Q: The target is competence protein CoiA from Pseudidiomarina: MEAFATDIETGRTIHISNALNSKNYICKVCGTQLFPIMGTVKKRHFRHKSLKKHQHRINGETRLHREAKRILEFFKLVELPDQLGPAELEYVQLEKSHIRGPHVIRPDVTARVGSQEIFIEIKVTHAVSEYKRDRLLAFNIDTIEIDLSMYVGRTTLSEHDLQMAVIFDARRTFVHRRGIHLFPRLTSRLYHFWNKLRGLLKPRRPMKFQDRDPDSGQSYWNFG

The starting minibinder is: MSDREFIEKILEPSKNSPLGRFMRDQIERYLQQAKNDEERDRRVKELAELFSVFSPELAPFFR

This is the structural model for those sequences.
């Protein structure tokens, strides 16, 4: 049930209590038309003209977020922000709760790089909230955010493309950083080799070309 | 050693490094996507040439 809609004419967000039957509304998530339902017996809400597009978008975002965490768990590898290079992950745990005094946080991924604990957050639609960011400060654990927002809604995104995005290609930043000397670095020649290999492996054609996704019929768990 | 034998040795399973395992997985997918044997042989040659330039630095990741 939606309490808010976008007024098409003004672009403003409108709560259902201010809705008018004479105006046109859309869902800011899926862009589908919303109809105000303003009876006195049932709770007032905006109703989608069709839920198919909305549900498909929400399901796609949920899958993307879940698969990204599974990729990190399986490969145990992530490129650190700020050209710090690839890091090997140990003791990877998904959705682990951490408690420190009155503060509770559940990062998408908890892992270690060498002796140092890190948190990894996957952004698909929404950035780390200001509330969660404040709690991350209290824990004082190096935390990176991997931004997959530009991969949302891609019809040709293979499992291979997602693996490359999560581990290497997607934008990433430190949400919080304890210090600069906590992580081992690859040599510049090995990093250069990996970048050359990545270039060789990439398709040279636009995504709209008749060449399809790499063979995505295999699970990223299939190594055989 | 032929280019094919060299690449096959690199693709053997290993427990040495997450980066090495990931690279092998990506290389295997790249070779499997070849449309025919001629394209696959071309891709094998490209990979062998790349690895030959960096061979000393790669040993810890593939052995």
């Amino acid at each position: 049930m939606e309490a808010f809609a976008t007024d098409i004419e003004t672009g403003r967000t409108i709560h259902i209590s201010n809705a008018l039957n004479s105006k046109n509304y859309i869902c800011k998530v899926c862009g589908t038309q919303l109809f105000p339902i303003m009876g006195t017996v049932k709770k007032r809400h905006f109703r989608h003209k069709s839920l198919k597009k909305h549900q498909h978008r929400i399901n796609g975002e949920t899958r993307l977020h879940r698969e990204a965490k599974r990729i990190l768990e399986f490969f145990k590898l992530v490129e650190l922000p700020d050209q710090l290079g690839p890091a090997e992950l140990e003791y990877v745990q998904l959705e682990k709760s951490h408690i420190r005094g009155p503060h509770v946080i559940r990062p998408d991924v908890t892992a270690r790089v060498g002796s140092q604990e890190i948190f990894i957050e996957i952004k698909v639609t929404h950035a780390v909230s200001e509330y969660k960011r404040d709690r991350l400060l209290a824990f004082n654990i190096d935390t990176i955010e991997i931004d997959l927002s530009m991969y949302v809604g891609r019809t040709t995104l293979s499992e291979h493309d997602l693996q490359m995005a999560v581990i290497f290609d997607a934008r990433r930043t430190f949400v919080h950083r304890r210090g600069i000397h906590l992580f081992p670095r690859l040599t510049s020649r090995l990093y250069h080799f990996w970048n050359k290999l990545r270039g060789l492996l990439k398709p040279r054609r636009p995504m709209k070309f008749q060449d399809r996704d790499p063979d995505s019929g295999q699970s990223y768990w299939n190594f055989g | 050693m032929s280019d094919r034998e060299f690449i096959e040795k690199i693709l053997e399973p290993s427990k040495n490094s997450p980066l090495g395992r990931f690279m092998r997985d990506q290389i295997e997918r790249y070779l499997q996507q070849a449309k025919n044997d001629e394209e696959r042989d071309r891709r094998v040659k490209e990979l062998a040439e790349l690895f030959s330039v960096f061979s000393p630095e790669l040993a810890p990741f593939f052995r």

A: All structures and binding effects here are computed estimates, untested by experiment.

Q: Does binding survive mutating the binder's methionine 23 to isoleucine?

A: Yes, and it is predicted to improve. Met23, in the binder's second helix, lies against the target's Phe193, Trp194 and Leu197. Ile23 keeps the two aromatic partners in this model, while binder Leu19 and Gln26 also reach Trp194, though Gln26 loses its hydrogen bond to target Gln163. A compact, branched side chain may fit this greasy patch better. The mutation is kept.

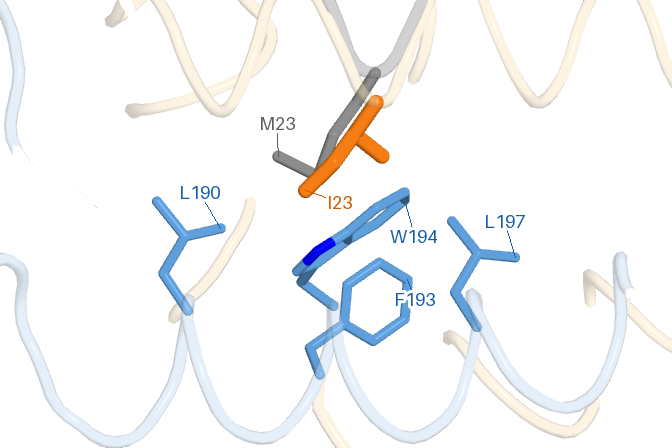
Methionine 23 (gray) to isoleucine (orange), with target Leu190, Phe193, Trp194 and Leu197 in blue. The close-ups each come from a single predicted structure, whose polar contacts are dashed; the description keeps to bonds found in a majority of the models.

Q: In which direction does phenylalanine 22 to leucine push binding?

A: Downward, in the prediction. On the second helix, Phe22 contacts the target's Phe75, Leu77, Met164, Ile167, Phe168 and Trp194. Leucine loses Leu77 and Met164, suggesting it is too small to span this hydrophobic site. Phe22 stays.

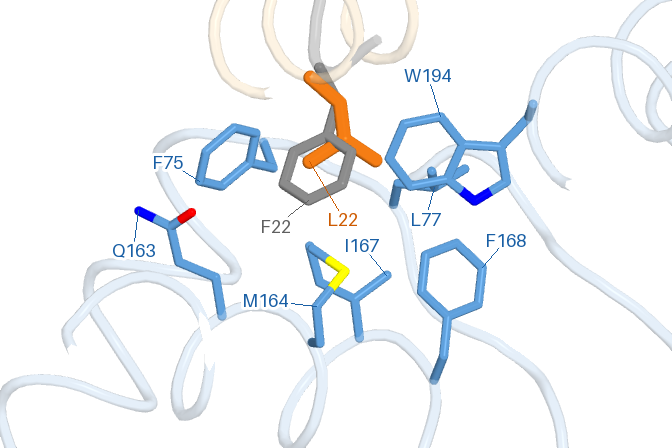
Phenylalanine 22 to leucine, among target residues including Phe75, Leu77, Met164 and Trp194.

Q: What does tyrosine 30 to phenylalanine do to affinity?

A: It reduces predicted affinity. Tyr30, further along the same helix, touches target Leu201, while phenylalanine, lacking the hydroxyl, touches both Leu200 and Leu201. These contacts do not explain the decline. Tyr30 stays.

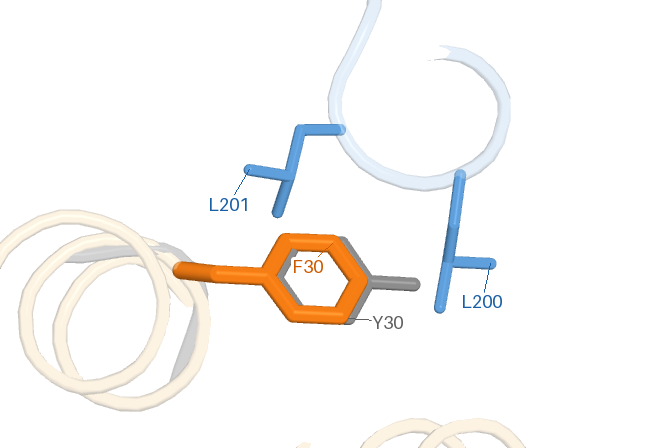
Tyrosine 30 to phenylalanine, beside target Leu200 and Leu201.

Q: Is leucine 50 to isoleucine affinity-enhancing, affinity-reducing or neutral?

A: Affinity-reducing, as modeled. Leu50, in the third helix, rests against the target's Phe193, Lys196 and Leu197. Isoleucine keeps Phe193 but trades the others for Leu200. Branching nearer the backbone may put the same bulk in a less useful place, so the mutation is dropped.

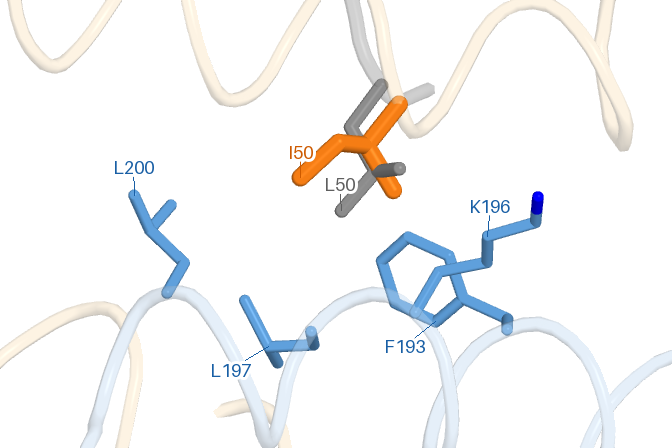
Leucine 50 to isoleucine, with target Phe193, Lys196, Leu197 and Leu200.

Q: How do isoleucine 27 to tyrosine and phenylalanine 51 to leucine together affect recognition of the target?

A: Predicted recognition suffers. On the second helix, Ile27 touches target Leu197, but tyrosine finds no lasting partner. On the third, Leu51 still meets target Phe193, yet binder Leu50 and Phe54 lose that ring. Disturbed hydrophobic packing is plausible, though neither mutation can be singled out. Both are dropped.

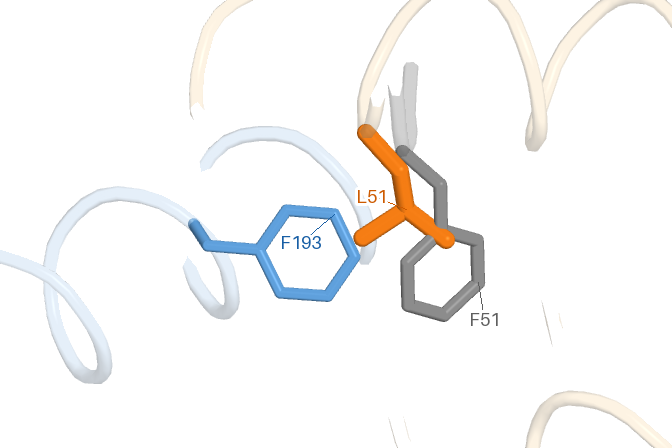
Phenylalanine 51 to leucine, beside target Phe193.

Q: Does binding survive leucine 19 to glutamine intact?

A: Yes, and the model has it improving. Leu19, early in the second helix, contacts the target's Leu77, Leu186, Leu190 and Trp194. Glutamine keeps Leu77, meets Glu88 and hydrogen-bonds to the backbone of Lys76. Nearby, binder Pro18 and Arg21 gain contact with target Phe75. The amide may anchor this end of the helix well enough to outweigh the lost hydrophobic contacts. This becomes the best design so far.

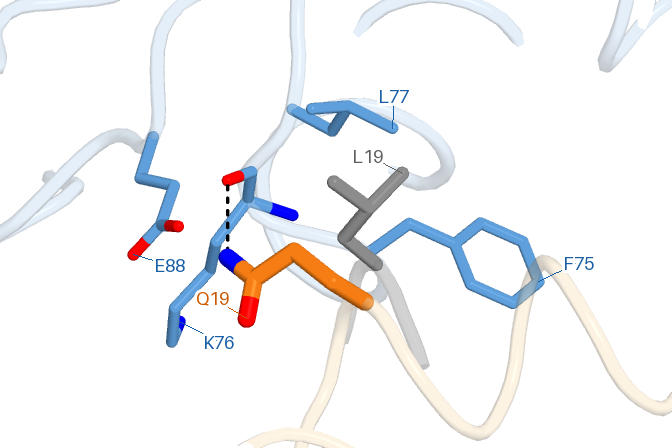
Leucine 19 to glutamine, with the old binder overlaid on the new pose near target Phe75, Lys76, Leu77 and Glu88.

Q: Which way do valine 53 to glutamate and serine 55 to lysine together push binding?

A: Upward, by prediction. Both sit in the third helix. Glu53 preserves valine's backbone hydrogen bond to target Arg189 and adds a salt bridge to target Lys196, while position 55 has no steady partner before or after. The charge pairing is a plausible cause, but neither mutation is examined alone. Both carry forward.

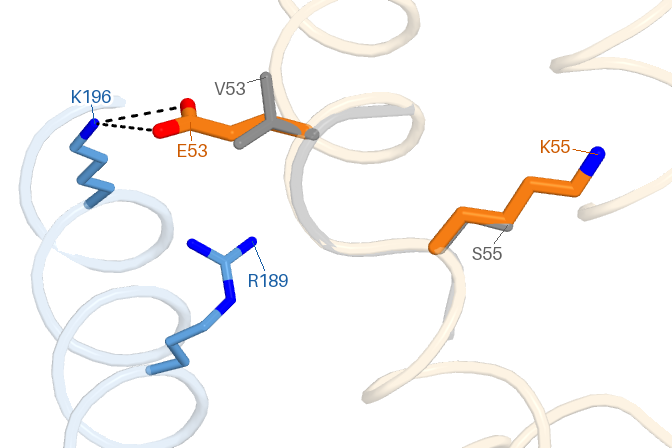
Valine 53 to glutamate and serine 55 to lysine, with target Arg189 and Lys196.

Q: What does phenylalanine 61 to leucine do to affinity?

A: It lowers the expected affinity. Phe61, late in the third helix, lies against the target's Leu190 and Trp194. Leucine holds neither, probably because it lacks the ring's reach. Phe61 stays.

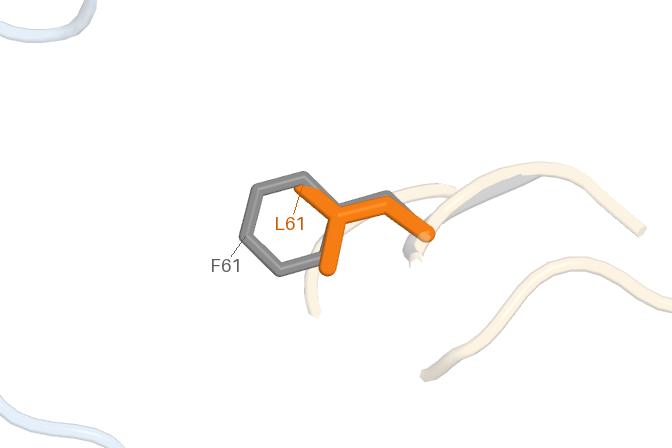
Phenylalanine 61 to leucine, with the old binder overlaid on the new pose.

Q: How would you classify glutamate 57 to proline?

A: Strongly affinity-reducing, in the prediction. Glu57 leans against target Arg189 and forms a salt bridge with it. Proline loses both interactions and may distort the third helix, since it cannot donate a backbone hydrogen bond. Binder Phe22 and Ile23 also lose aromatic partners. The mutation is dropped.

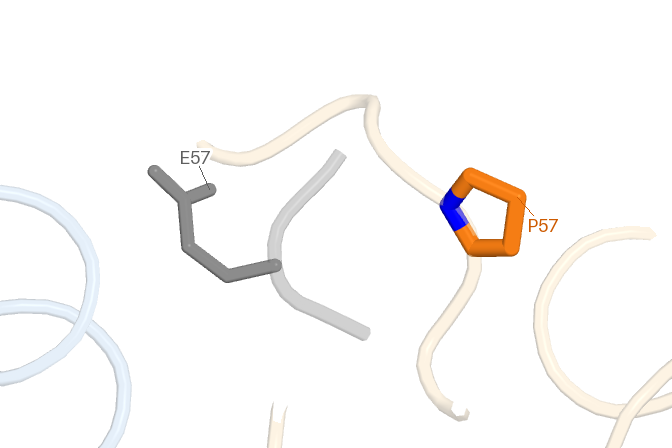
Glutamate 57 to proline, with the old binder superimposed on the new pose.

Q: How does isoleucine 23 to glutamine affect recognition?

A: Predicted recognition suffers greatly. In the best design so far, Ile23 contacts the target's Phe193, Trp194 and Leu197. With glutamine, the binder cannot be placed reliably, so its contacts are uncertain. Burying a polar amide in that patch is probably costly. Ile23 stays.

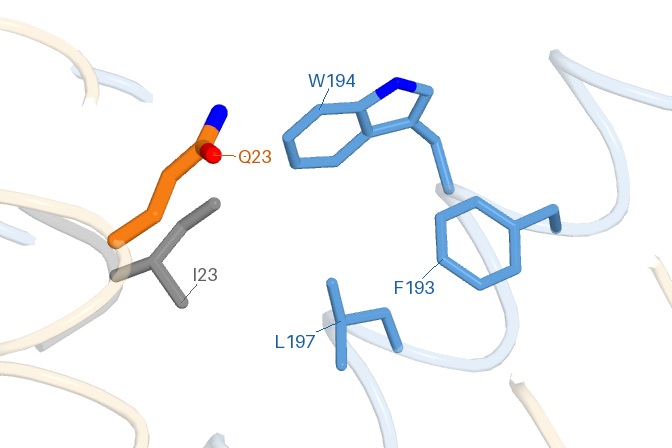
Isoleucine 23 to glutamine, with target Phe193, Trp194 and Leu197.

Q: Does binding survive arginine 29 to alanine?

A: Yes, essentially intact in the model. Arg29, in the second helix, hydrogen-bonds to the target's Ser158, touches His160 and forms a salt bridge with Asp161. Alanine keeps only His160, suggesting those polar links bring little net benefit. With no gain, Arg29 stays.

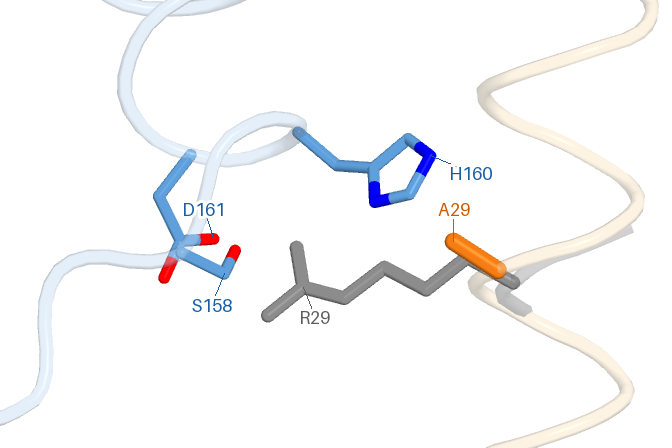
Arginine 29 to alanine, near target Ser158, His160 and Asp161.

Q: In which direction does arginine 21 to glutamine push binding?

A: Nowhere much; predicted binding stays put. Either side chain reaches from the second helix to the target's Phe74 and Phe75, so the charge seems dispensable. The best design so far is unchanged.

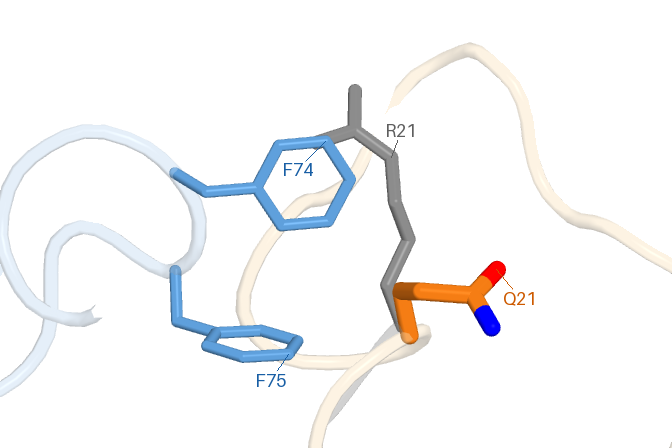
Arginine 21 to glutamine, beside target Phe74 and Phe75.

Q: What does isoleucine 23 to alanine do to affinity?

A: It sharply reduces predicted affinity. Alanine retains target Trp194 but loses Phe193 and Leu197, and binder Gln19 loses its hydrogen bond to target Lys76. Taken with methionine and glutamine, this suggests the position needs hydrophobic bulk, with shape refining the fit. Ile23 stays.

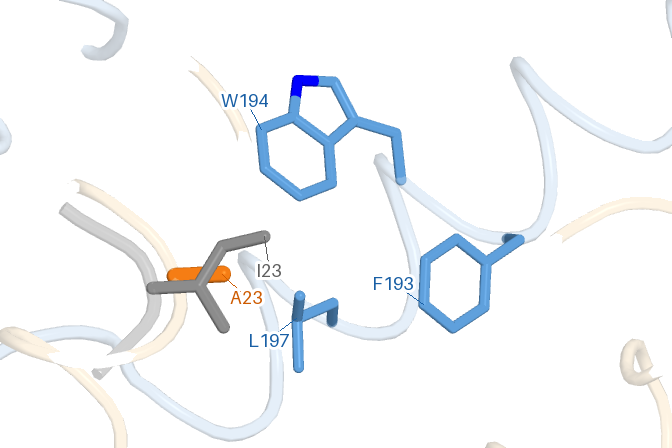
Isoleucine 23 to alanine, with target Phe193, Trp194 and Leu197.

Q: Is arginine 42 to asparagine affinity-enhancing, affinity-reducing or neutral?

A: Neutral, as computed. Neither residue at this third-helix position engages the target consistently, which probably explains the indifference. The mutation is not carried forward.

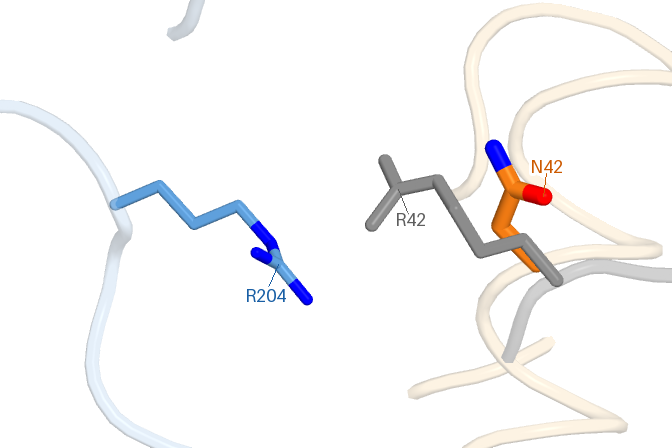
Arginine 42 to asparagine, with target Arg204.

Q: What is the effect of arginine 29 to leucine on recognition?

A: Modeled recognition looks essentially the same. Leucine gives up the polar links to the target's Ser158 and Asp161, keeps His160 and touches target Lys43. As with alanine, the position appears tolerant. Arg29 remains.

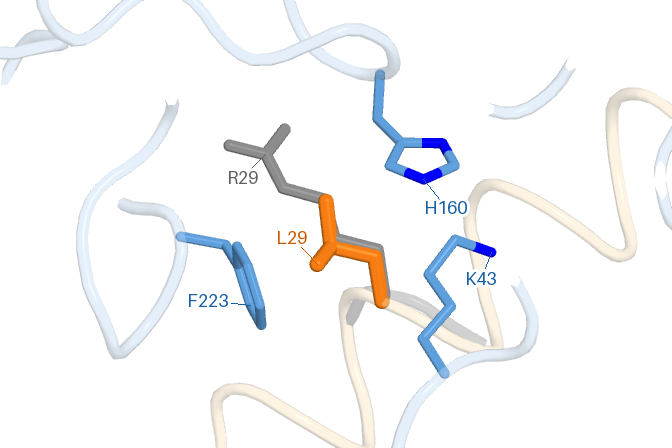
Arginine 29 to leucine, with the old binder overlaid on the new pose near target Lys43, His160 and Phe223.

Q: Does binding survive leucine 58 to asparagine intact?

A: No, it is predicted to weaken greatly. Leu58, in the third helix, sits against target Phe193, whereas asparagine only grazes Arg189 and Leu190. Binder Phe22 and Ile23 lose contacts too, so a polar residue here may unsettle the wider hydrophobic interface. Leu58 stays.

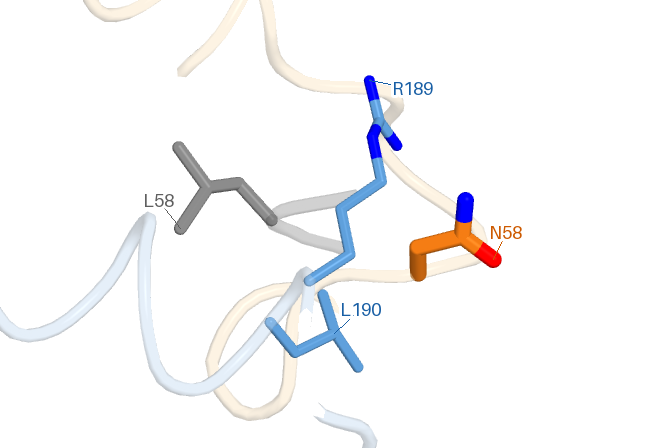
Leucine 58 to asparagine, with the old binder overlaid on the new pose near target Arg189 and Leu190.

Q: Which way do arginine 21 to glutamine and glutamine 33 to aspartate together push binding?

A: Steeply downward, in the prediction. Both lie in the second helix. Gln21 now only brushes the target's Phe74 and Phe75, and binder Phe22 and Ile23 lose target Trp194 and Phe193, respectively. Since Gln21 alone is neutral, Asp33 or the combination seems responsible. Position 33 has no steady target contact either way, but aspartate may destabilize the helix. Neither is kept.

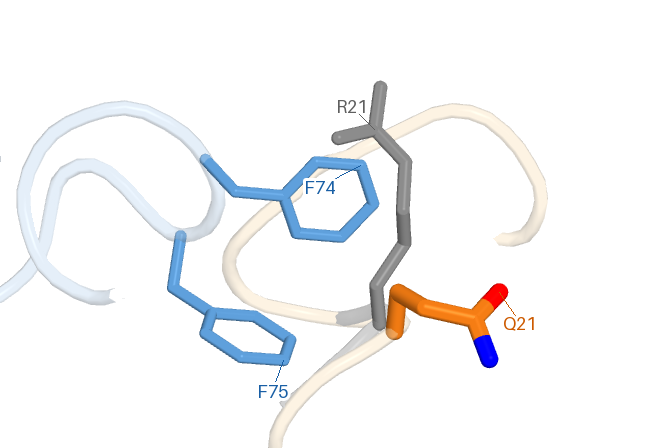
Arginine 21 to glutamine in the paired design, with target Phe74 and Phe75.

Q: Which design is best overall?

A: The one combining methionine 23 to isoleucine, leucine 19 to glutamine, valine 53 to glutamate and serine 55 to lysine. It is predicted to bind far better than the start, with a confidently modeled interface.

Its sequence is: MSDREFIEKILEPSKNSPQGRFIRDQIERYLQQAKNDEERDRRVKELAELFSEFKPELAPFFR

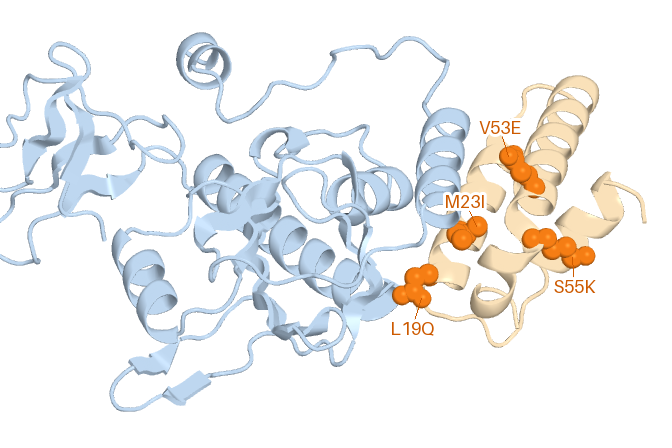
The final complex, with the target pale blue, the binder pale orange and the mutated side chains as orange spheres.

Q: What does this target want from a binder?

A: The predictions favor well-fitted hydrophobic side chains around the target's Phe193 and Trp194: aromatic rings at binder positions 22 and 61, isoleucine at 23, and leucines at 50 and 58. They also prefer tyrosine to phenylalanine at 30.

Around that core, they favor binder Gln19 bonding to the backbone of target Lys76, and Glu57 pairing with target Arg189. Binder Glu53 facing target Lys196 is supported only together with Lys55. Binder positions 21, 29 and 42 tolerate the single mutations tried.

The predictions argue against shrinking the core side chains or making them polar, and against poor helix formers such as proline at 57 and, less certainly, aspartate at 33.